Worked problems: a nanobody against a thioredoxin family protein

The target is a thioredoxin family protein from Azovibrio restrictus, and the binder is a nanobody; residues are numbered sequentially along each chain shown.

Target sequence: MDACSAPPRFRVFCLCAEWCATCREFQPLFERVAARHDQVDFHWVDVETHGDWADALDIETFPTLAVFQDELVLHYGPTYPKELVYVRTLETLLALDAEAARAYVDQDPQRLAWQQAADVEALRGYGRQLAAG

Starting binder sequence: QVQLVESGGGLVQAGGSLRLSCAASGISISGASMGWYRQAPGKERELVAGIDLDGSRTYYADSVKGRFTISRDNAKNTVYLQMNSLKPEDTAVYYCAALEEGPIATKYWGQGTQVTVSS

Predicted structure:
């Protein structure tokens, strides 16, 4: 299968801190949902201990979710750590094909602004590093 | 309005000690995990020490383990950083942070206090 005909690849980051109790309570849910979507790359990121690139993210709410389809960021912001809310948000995004995802981003000035955000570019770089490994 | 006000910074000789305080208002720290960060010139802000809601977990950067101690006094709504055996490398602006726990956790920052360690 060549890259032009491949289905879009999703990557999900949860940005958290180990010393955050809300994060520790959310992590088992994140992992259970990840196990149900084996075609999606899920990554738990402790922004306090994950190296110099994560220190620049300046995350002020936890948990913060970042959802990518290839290089396109579809969601970047807090996630409510309740199963129904988290799953509904995630699965709505995962249902978007490439054309729908692009339209979804283009329709909202905030989503367009995310595409240029330094935080988002740092996450893209980390995601590319993971894919190369 | 949430405010975190640091105090206790200053100039100290290498090998000396300082105790930083962070007085909180607008929130009760009993509902927050608390942390100290520092930022040296030309460097990114880094977590130095953290303490959770009830004090059962503490976290320290490797560079300060055994020298720094974070503690909390919920009755005074204050968190502390005891800094011993100070080195010139500890020179930085030190920031208090509160992570107010809830359905989502929200981080608040103090204004910072300068610590300068001379050799």
């Amino acid at each position: 299968m060549d890259a032009c005909s491949a289905p879009p690849r999703f990557r999900v980051f949860c940005l958290c801190a180990e010393w955050c109790a809300t994060c520790r309570e959310f992590q088992p849910l994140f992992e259970r949902v990840a196990a149900r979507h084996d075609q999606v790359d899920f990554h738990w990121v402790d922004v306090e201990t994950h190296g110099d690139w994560a220190d620049a993210l300046d995350i002020e709410t936890f948990p913060t979710l970042a959802v990518f389809q290839d290089e396109l960021v579809l969601h970047y912001g807090p996630t409510y750590p309740k199963e129904l809310v988290y799953v509904r948000t995630l699965e709505t995004l995962l249902a978007l094909d490439a054309e729908a995802a692009r339209a979804y981003v283009d329709q909202d000035p905030q989503r367009l602004a995310w595409q240029q955000a330094a935080d988002v570019e740092a996450l893209r770089g980390y995601g590319r590093q993971l894919a190369a490994g | 309005q949430v405010q975190l006000v640091e105090s206790g910074g200053g100039l100290v000789q290498a090998g000396g000690s300082l105790r930083l305080s962070c007085a909180a208002s607008g929130i009760s720290i009993s509902g927050a995990s608390m942390g100290w960060y520092r930022q040296a010139p030309g460097k990114e802000r880094e977590l130095v020490a953290g303490i959770d809601l009830d004090g059962s977990r503490t976290y320290y950067a490797d560079s300060v383990k055994g020298r720094f101690t974070i503690s909390r006094d919920n009755a005074k709504n204050t968190v502390y950083l005891q800094m011993n055996s100070l080195k010139p490398e500890d020179t930085a602006v030190y920031y208090c942070a509160a992570l107010e726990e809830g359905p989502i956790a929200t981080k608040y920052w103090g204004q910072g206090t300068q610590v300068t360690v001379s050799s």

The structures are computed models, and whether a mutation raises, lowers or preserves binding is likewise a computed judgement, not a measurement.

1. Problem: Two mutations are made together, M34W in CDR1 and R57Q in CDR2. In the starting design, the binder's Met34 only grazes the target's Trp19, while Arg57 lies against the target's Arg24, a residue of like charge. Do you expect this pair to push the binder's affinity up or down?

Solution: Down, by prediction, so the starting design remains the running best. The variant's modelled pose is too uncertain to show what Trp34 and Gln57 touch. Removing a like charge beside Arg24 might have been expected to help, so the old contacts do not explain the loss, and neither mutation can be singled out.

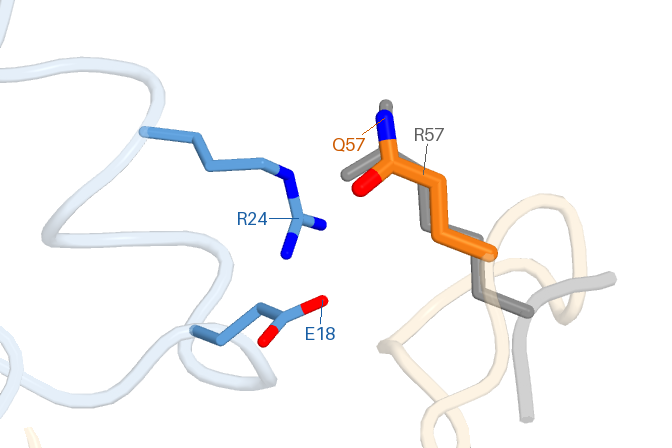
Close-up of R57Q near the target's Glu18 and Arg24, with the old side chain gray, the new one orange and the target's residues blue. Dashes in these pictures mark polar contacts in a single prediction; a bond that most other predictions lack is treated as absent in the text.

2. Problem: K107N changes a CDR3 residue. Lys107 forms a salt bridge with the target's Glu48, shares a backbone-to-backbone hydrogen bond with Glu60, and rests against Glu60 and Phe62. True or false: compared with the running best, K107N changes binding very little.

Solution: False; binding is predicted to deteriorate badly, and Lys107 stays. No reliable pose shows where Asn107 goes. The likely reason is charge: asparagine is neutral and cannot form a salt bridge with Glu48.

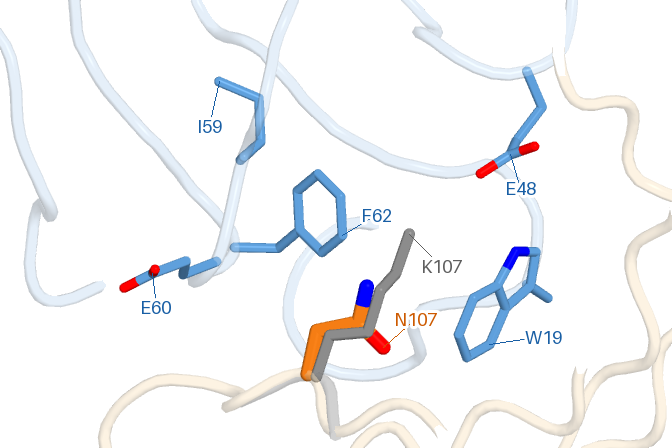
Close-up of K107N, with the target's Trp19, Glu48, Ile59, Glu60 and Phe62.

3. Problem: D52L in CDR2 is combined with E101T in CDR3. Asp52 forms a salt bridge with the target's Arg24. The side chain of Glu101 hydrogen-bonds to the backbone of Ala21 and Thr22 and to the side chain of Thr22, and it also packs against Ala21. Does the pair cost anything in binding?

Solution: Yes, a great deal is lost in the prediction, and both original residues are kept. The new contacts cannot be read with confidence. Leucine has no charge to offer Arg24, which probably contributes, but the shorter Thr101 may matter too, and this variant cannot separate them.

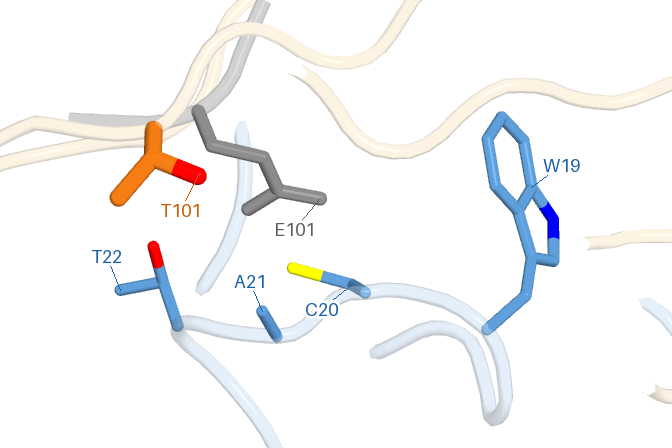
Close-up of E101T, with the target's Trp19, Cys20, Ala21 and Thr22.

4. Problem: P103G falls in CDR3, where Pro103 packs against the target's Tyr80. Does this mutation move affinity up or down?

Solution: Up, according to the prediction, and P103G is carried forward in a new running best. The contacts do not explain why: Gly103 makes only slight contact with Thr22 and Pro81, and the neighbouring Gly102 loses its backbone hydrogen bond to Thr22. One possibility is that glycine's flexibility lets the loop settle more comfortably.

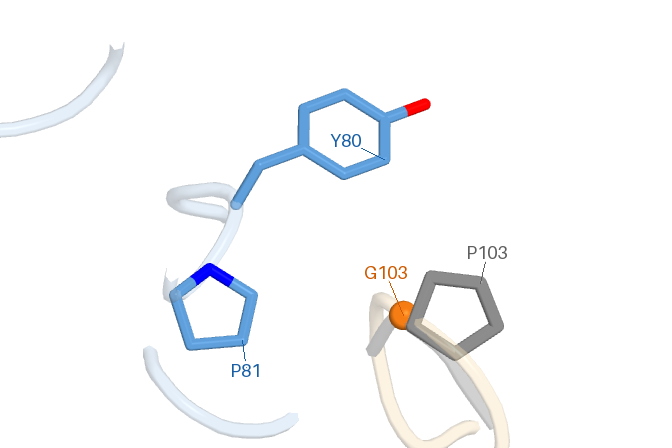
Close-up of P103G, with the target's Tyr80 and Pro81.

5. Problem: I104H is next along CDR3. In the running best, Ile104 packs against the target's Thr61, Pro78, Thr79 and Tyr80. True or false: I104H leaves binding much as it was.

Solution: False; the variant is predicted to bind less well, and Ile104 stays. His104 still meets Thr61 and Tyr80 but no longer touches Pro78 or Thr79. A plausible reason is polarity, since histidine is a poorer match than isoleucine for a greasy contact.

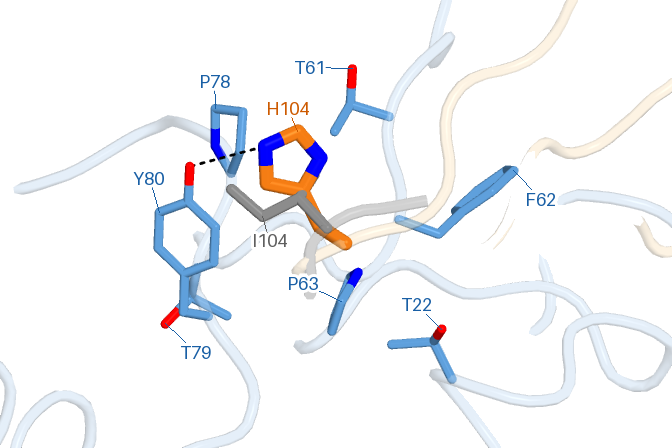
Close-up of I104H, with the target's Thr22, Thr61, Phe62, Pro63, Pro78, Thr79 and Tyr80.

6. Problem: R57F in CDR2 is paired with A105S in CDR3. Arg57 lies against the like-charged Arg24 of the target. Ala105 packs on Phe62 and shares a backbone-to-backbone hydrogen bond with it. Does the pair cost us any binding?

Solution: No real cost; predicted binding holds about level, and the running best is left unchanged. Phe57 now packs against Glu18, Trp19 and Arg24. Ser105 gains a hydrogen bond to Thr22 and keeps the backbone bond to Phe62. These contacts may offset what is lost, though the pair could also hide opposing effects.

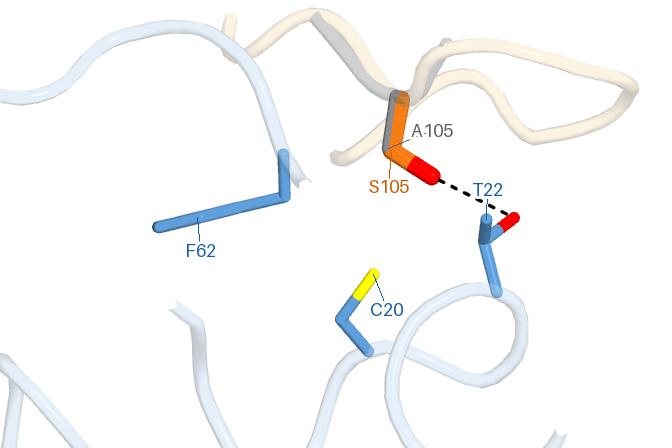
Close-up of A105S, with the target's Cys20, Thr22 and Phe62.

7. Problem: G103Y puts a large aromatic side chain where Gly103 only skims the target's Thr22 and Pro81. Which way does affinity go?

Solution: Down, the prediction says, so Gly103 stays. Yet the contacts increase: Tyr103 packs against Tyr80 and Lys82, and Gly102 recovers its backbone hydrogen bond to Thr22. Contact alone therefore does not account for the result; the cost may lie in tyrosine's bulk or in the loss of glycine's flexibility.

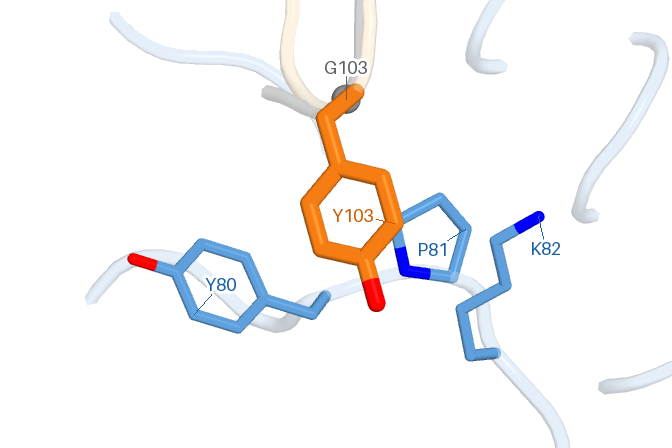
Close-up of G103Y, with the target's Tyr80, Pro81 and Lys82.

8. Problem: R57S in CDR2 is combined with G103P in CDR3, which restores the starting residue there. Arg57 packs against the target's Arg24, and Gly103 lightly touches Thr22 and Pro81. True or false: the pair makes little difference to binding.

Solution: False; a large deterioration is predicted, and neither mutation is kept. The pose is too uncertain to give new contacts. Proline had already been predicted weaker than glycine at 103, so its return probably hurts. Whether Ser57 adds to the damage is not isolated here.

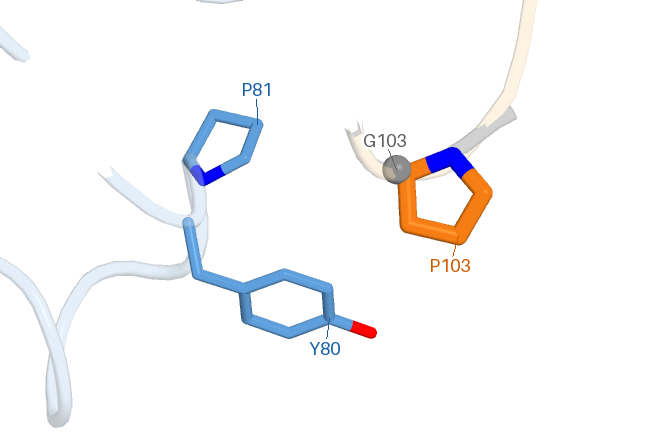
Close-up of G103P, with the target's Tyr80 and Pro81.

9. Problem: T106H and K107Y are neighbouring mutations in CDR3. Thr106 has only marginal contact with the target's Glu60 and Thr61. Lys107 holds the salt bridge with Glu48, the backbone pairing with Glu60, and packing on Glu60 and Phe62. Is there a price in binding?

Solution: Yes, a heavy one by prediction, and the running best keeps both residues. The new side chains cannot be placed reliably. As with K107N, the positive charge facing Glu48 is gone, which is the likeliest cause, although His106 could contribute.

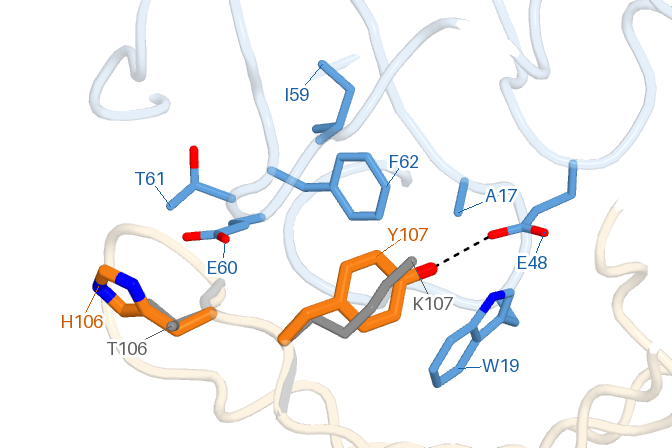
Close-up of T106H and K107Y, with the target's Ala17, Trp19, Glu48, Ile59, Glu60, Thr61 and Phe62.

10. Problem: S33I in CDR1 is made with G50F in CDR2. The side chain of Ser33 hydrogen-bonds to the backbone of the target's Trp19 and packs on that residue; Gly50 just reaches Trp19. Would you guess up or down?

Solution: Down, in the prediction, and both mutations are dropped. Ile33 packs against Trp19, Cys20 and Ala21, and Phe50 against Trp19, so greasy contact grows. However, isoleucine's side chain cannot replace serine's hydrogen bond, which may be part of the cost. The two effects remain entangled.

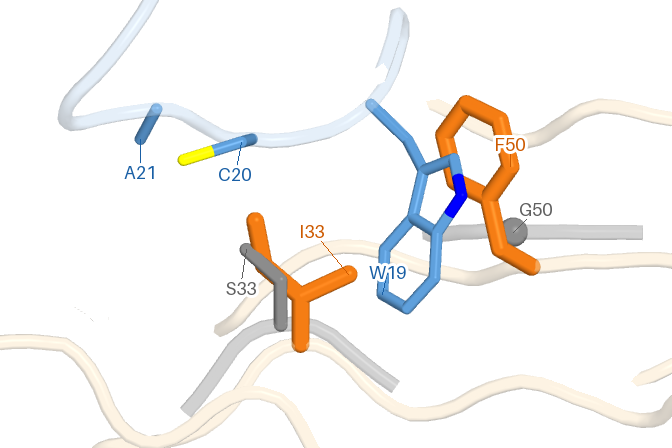
Close-up of S33I and G50F, with the target's Trp19, Cys20 and Ala21.

11. Problem: L99F changes a CDR3 residue that packs against the target's Trp19, Cys20 and Phe62. True or false: swapping one hydrophobic side chain for another here barely alters binding.

Solution: False; binding is predicted to weaken, and Leu99 stays. Phe99 keeps all three contacts and adds Ala17, but elsewhere the binder's Tyr37 loses its packing on Trp19 and Glu44 its packing on Asp55. Phenylalanine's larger size may disturb the neighbouring contacts.

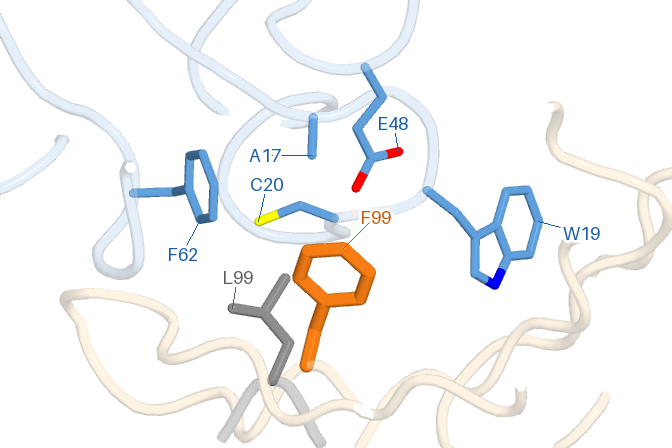
Close-up of L99F, with the target's Ala17, Trp19, Cys20, Glu48 and Phe62.

12. Problem: Y59N in CDR2 is combined with L99W in CDR3. Tyr59 packs on the target's Thr49, and Leu99 on Trp19, Cys20 and Phe62. Does binding suffer?

Solution: Yes, severely, by prediction, and the running best stands. No trustworthy pose shows the new contacts. Tryptophan is larger still than phenylalanine, so crowding at 99 is a fair suspicion, but the loss of Tyr59's aromatic ring may also count.

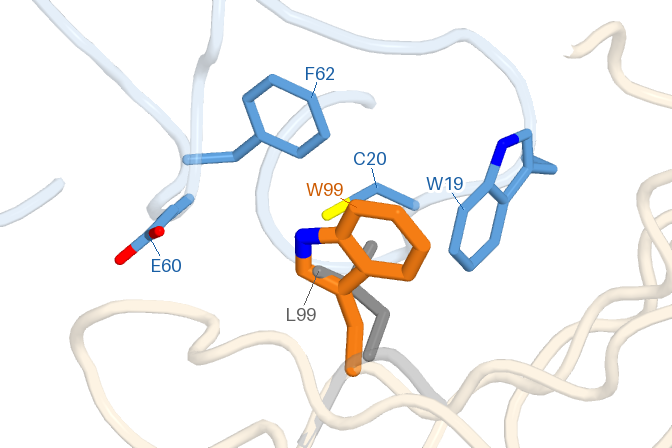
Close-up of L99W, with the target's Trp19, Cys20, Glu60 and Phe62.

13. Problem: K107R exchanges one positively charged CDR3 residue for another. Lys107 has its salt bridge with the target's Glu48, its backbone pairing with Glu60, and its packing on Glu60 and Phe62. Up or down?

Solution: Up, the prediction suggests, and K107R joins P103G in the running best. Arg107 keeps every one of those contacts and adds a salt bridge with Glu60. Elsewhere, Glu44 packs on Gly51 and its side chain hydrogen-bonds to the backbone of Asp52, while Trp109 hydrogen-bonds to Glu60. Pairing one positive charge with two acidic residues is the probable advantage.

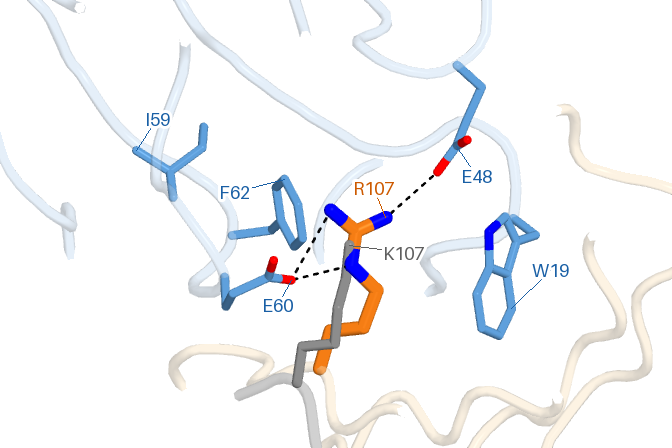
Close-up of K107R, with the target's Trp19, Glu48, Ile59, Glu60 and Phe62.

14. Problem: L53P in CDR2 is made alongside I104V in CDR3. Leu53 hardly meets the target's Ala21; Ile104 packs on Thr61, Pro78, Thr79 and Tyr80. True or false: the pair has next to no effect on binding.

Solution: False; binding is predicted to improve, and both mutations are carried forward. Pro53 touches Ala21 as lightly as before, and Val104 packs only on Thr61. Fewer contacts do not explain a gain. Valine does at least stay hydrophobic, unlike the histidine tried earlier, but the credit cannot be divided.

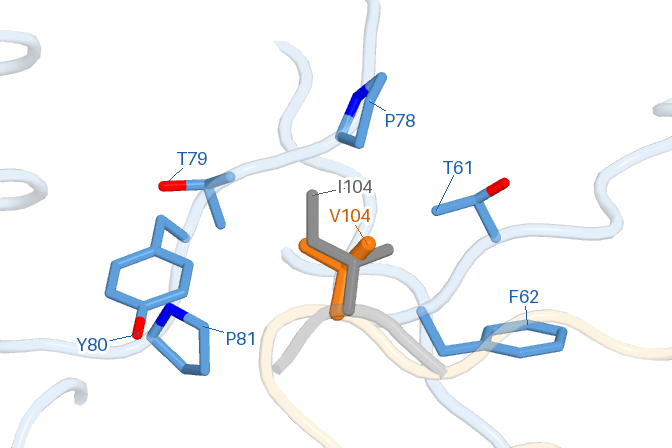
Close-up of I104V, with the target's Thr61, Phe62, Pro78, Thr79, Tyr80 and Pro81.

15. Problem: Y59T in CDR2 is paired with E101Y in CDR3. Tyr59 now packs on the target's Trp19 and hydrogen-bonds to Arg24. Glu101 hydrogen-bonds through its side chain to the backbone of Ala21 and Thr22 and to Thr22's side chain, and packs on Ala21. Is binding given up?

Solution: No, the prediction is a gain, and both mutations enter the running best. Thr59 merely brushes Trp19. Tyr101 keeps a side-chain hydrogen bond to the backbone of Ala21 and packs on both Ala21 and Thr22, while Arg57 gains a salt bridge with Glu18. Tyrosine's larger surface may favor position 101, though Y59T is not ruled out as the source.

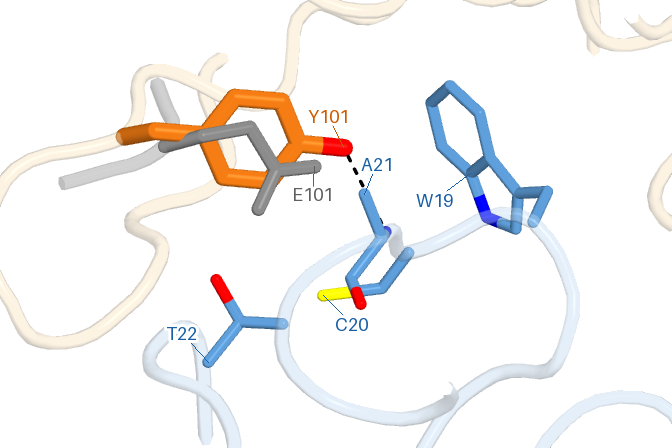
Close-up of E101Y, with the target's Trp19, Cys20, Ala21 and Thr22.

16. Problem: A105G removes a single methyl group in CDR3, where Ala105 shares its backbone-to-backbone hydrogen bond with the target's Phe62. Where does affinity head?

Solution: Down, and steeply, by prediction; Ala105 is retained. Gly105 keeps the bond to Phe62, and Ser33 gains side-chain hydrogen bonds to the backbone of Trp19 and Ala21. Against that, Tyr101 loses its bond to the backbone of Ala21, and Glu44 gives up packing on Gly51 and Asp52 and sits near the like-charged Asp55. These mixed changes hardly explain so large a drop; glycine's extra flexibility may contribute.

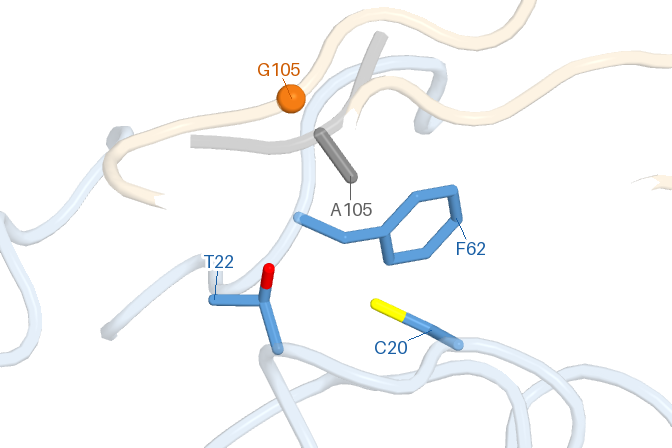
Close-up of A105G, with the target's Cys20, Thr22 and Phe62.

17. Problem: R107E reverses the charge of a CDR3 residue that forms salt bridges with the target's Glu48 and Glu60, pairs with Glu60 through the backbone, and packs on Glu60 and Phe62. True or false: binding is little changed.

Solution: False; a large loss is predicted, and Arg107 stays. The variant has no dependable pose of its own. The simplest reason is repulsion, with a negative side chain facing two acidic residues.

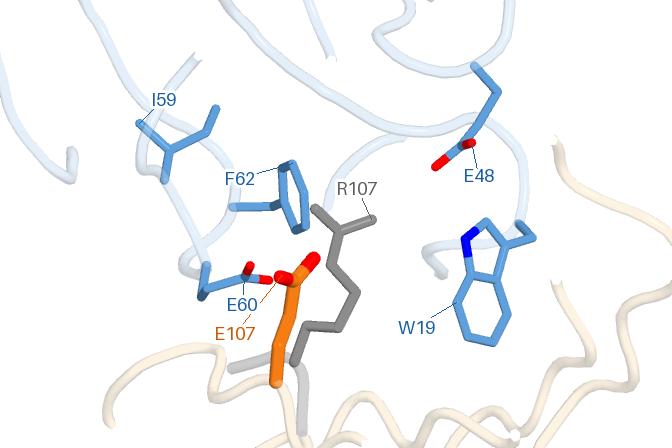
Close-up of R107E, laid onto the earlier design's pose, with the target's Trp19, Glu48, Ile59, Glu60 and Phe62.

The overall best is therefore the variant from problem 15, carrying L53P, Y59T, E101Y, P103G, I104V and K107R. It is predicted to bind far better than the starting design.

Final binder sequence: QVQLVESGGGLVQAGGSLRLSCAASGISISGASMGWYRQAPGKERELVAGIDPDGSRTTYADSVKGRFTISRDNAKNTVYLQMNSLKPEDTAVYYCAALEYGGVATRYWGQGTQVTVSS

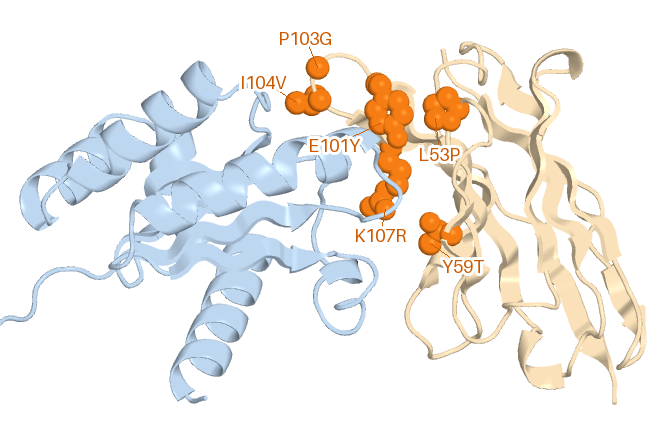
The whole final complex, with the target pale blue, the binder pale orange and the side chains that differ from the start as orange spheres.

What this target wants from a binder

The predictions favor a positive charge at 107, facing the target's Glu48 and Glu60. Arginine does better than lysine; asparagine and glutamate, each tested alone, do much worse.

At 99, they favor leucine against Trp19, Cys20 and Phe62. Phenylalanine is weaker, and tryptophan fell badly in a pair. At 105, alanine is a sound choice: glycine is costly, while serine was tolerated alongside R57F. At 103, glycine is preferred to proline or tyrosine, even though it touches little.

Other lessons are less certain. Valine at 104 and tyrosine at 101 arrived in winning pairs, so their own shares are unknown; histidine at 104 is unfavorable. Asp52, with its salt bridge to Arg24, looks worth keeping, but was replaced only together with Glu101. Arg57 was never tested alone, though it ends in a salt bridge with Glu18.

What to avoid is a neutral or negative residue at 107, extra bulk at 99 or 103, and the assumption that more contacts mean tighter binding: G103Y gained contacts and was still predicted to be worse.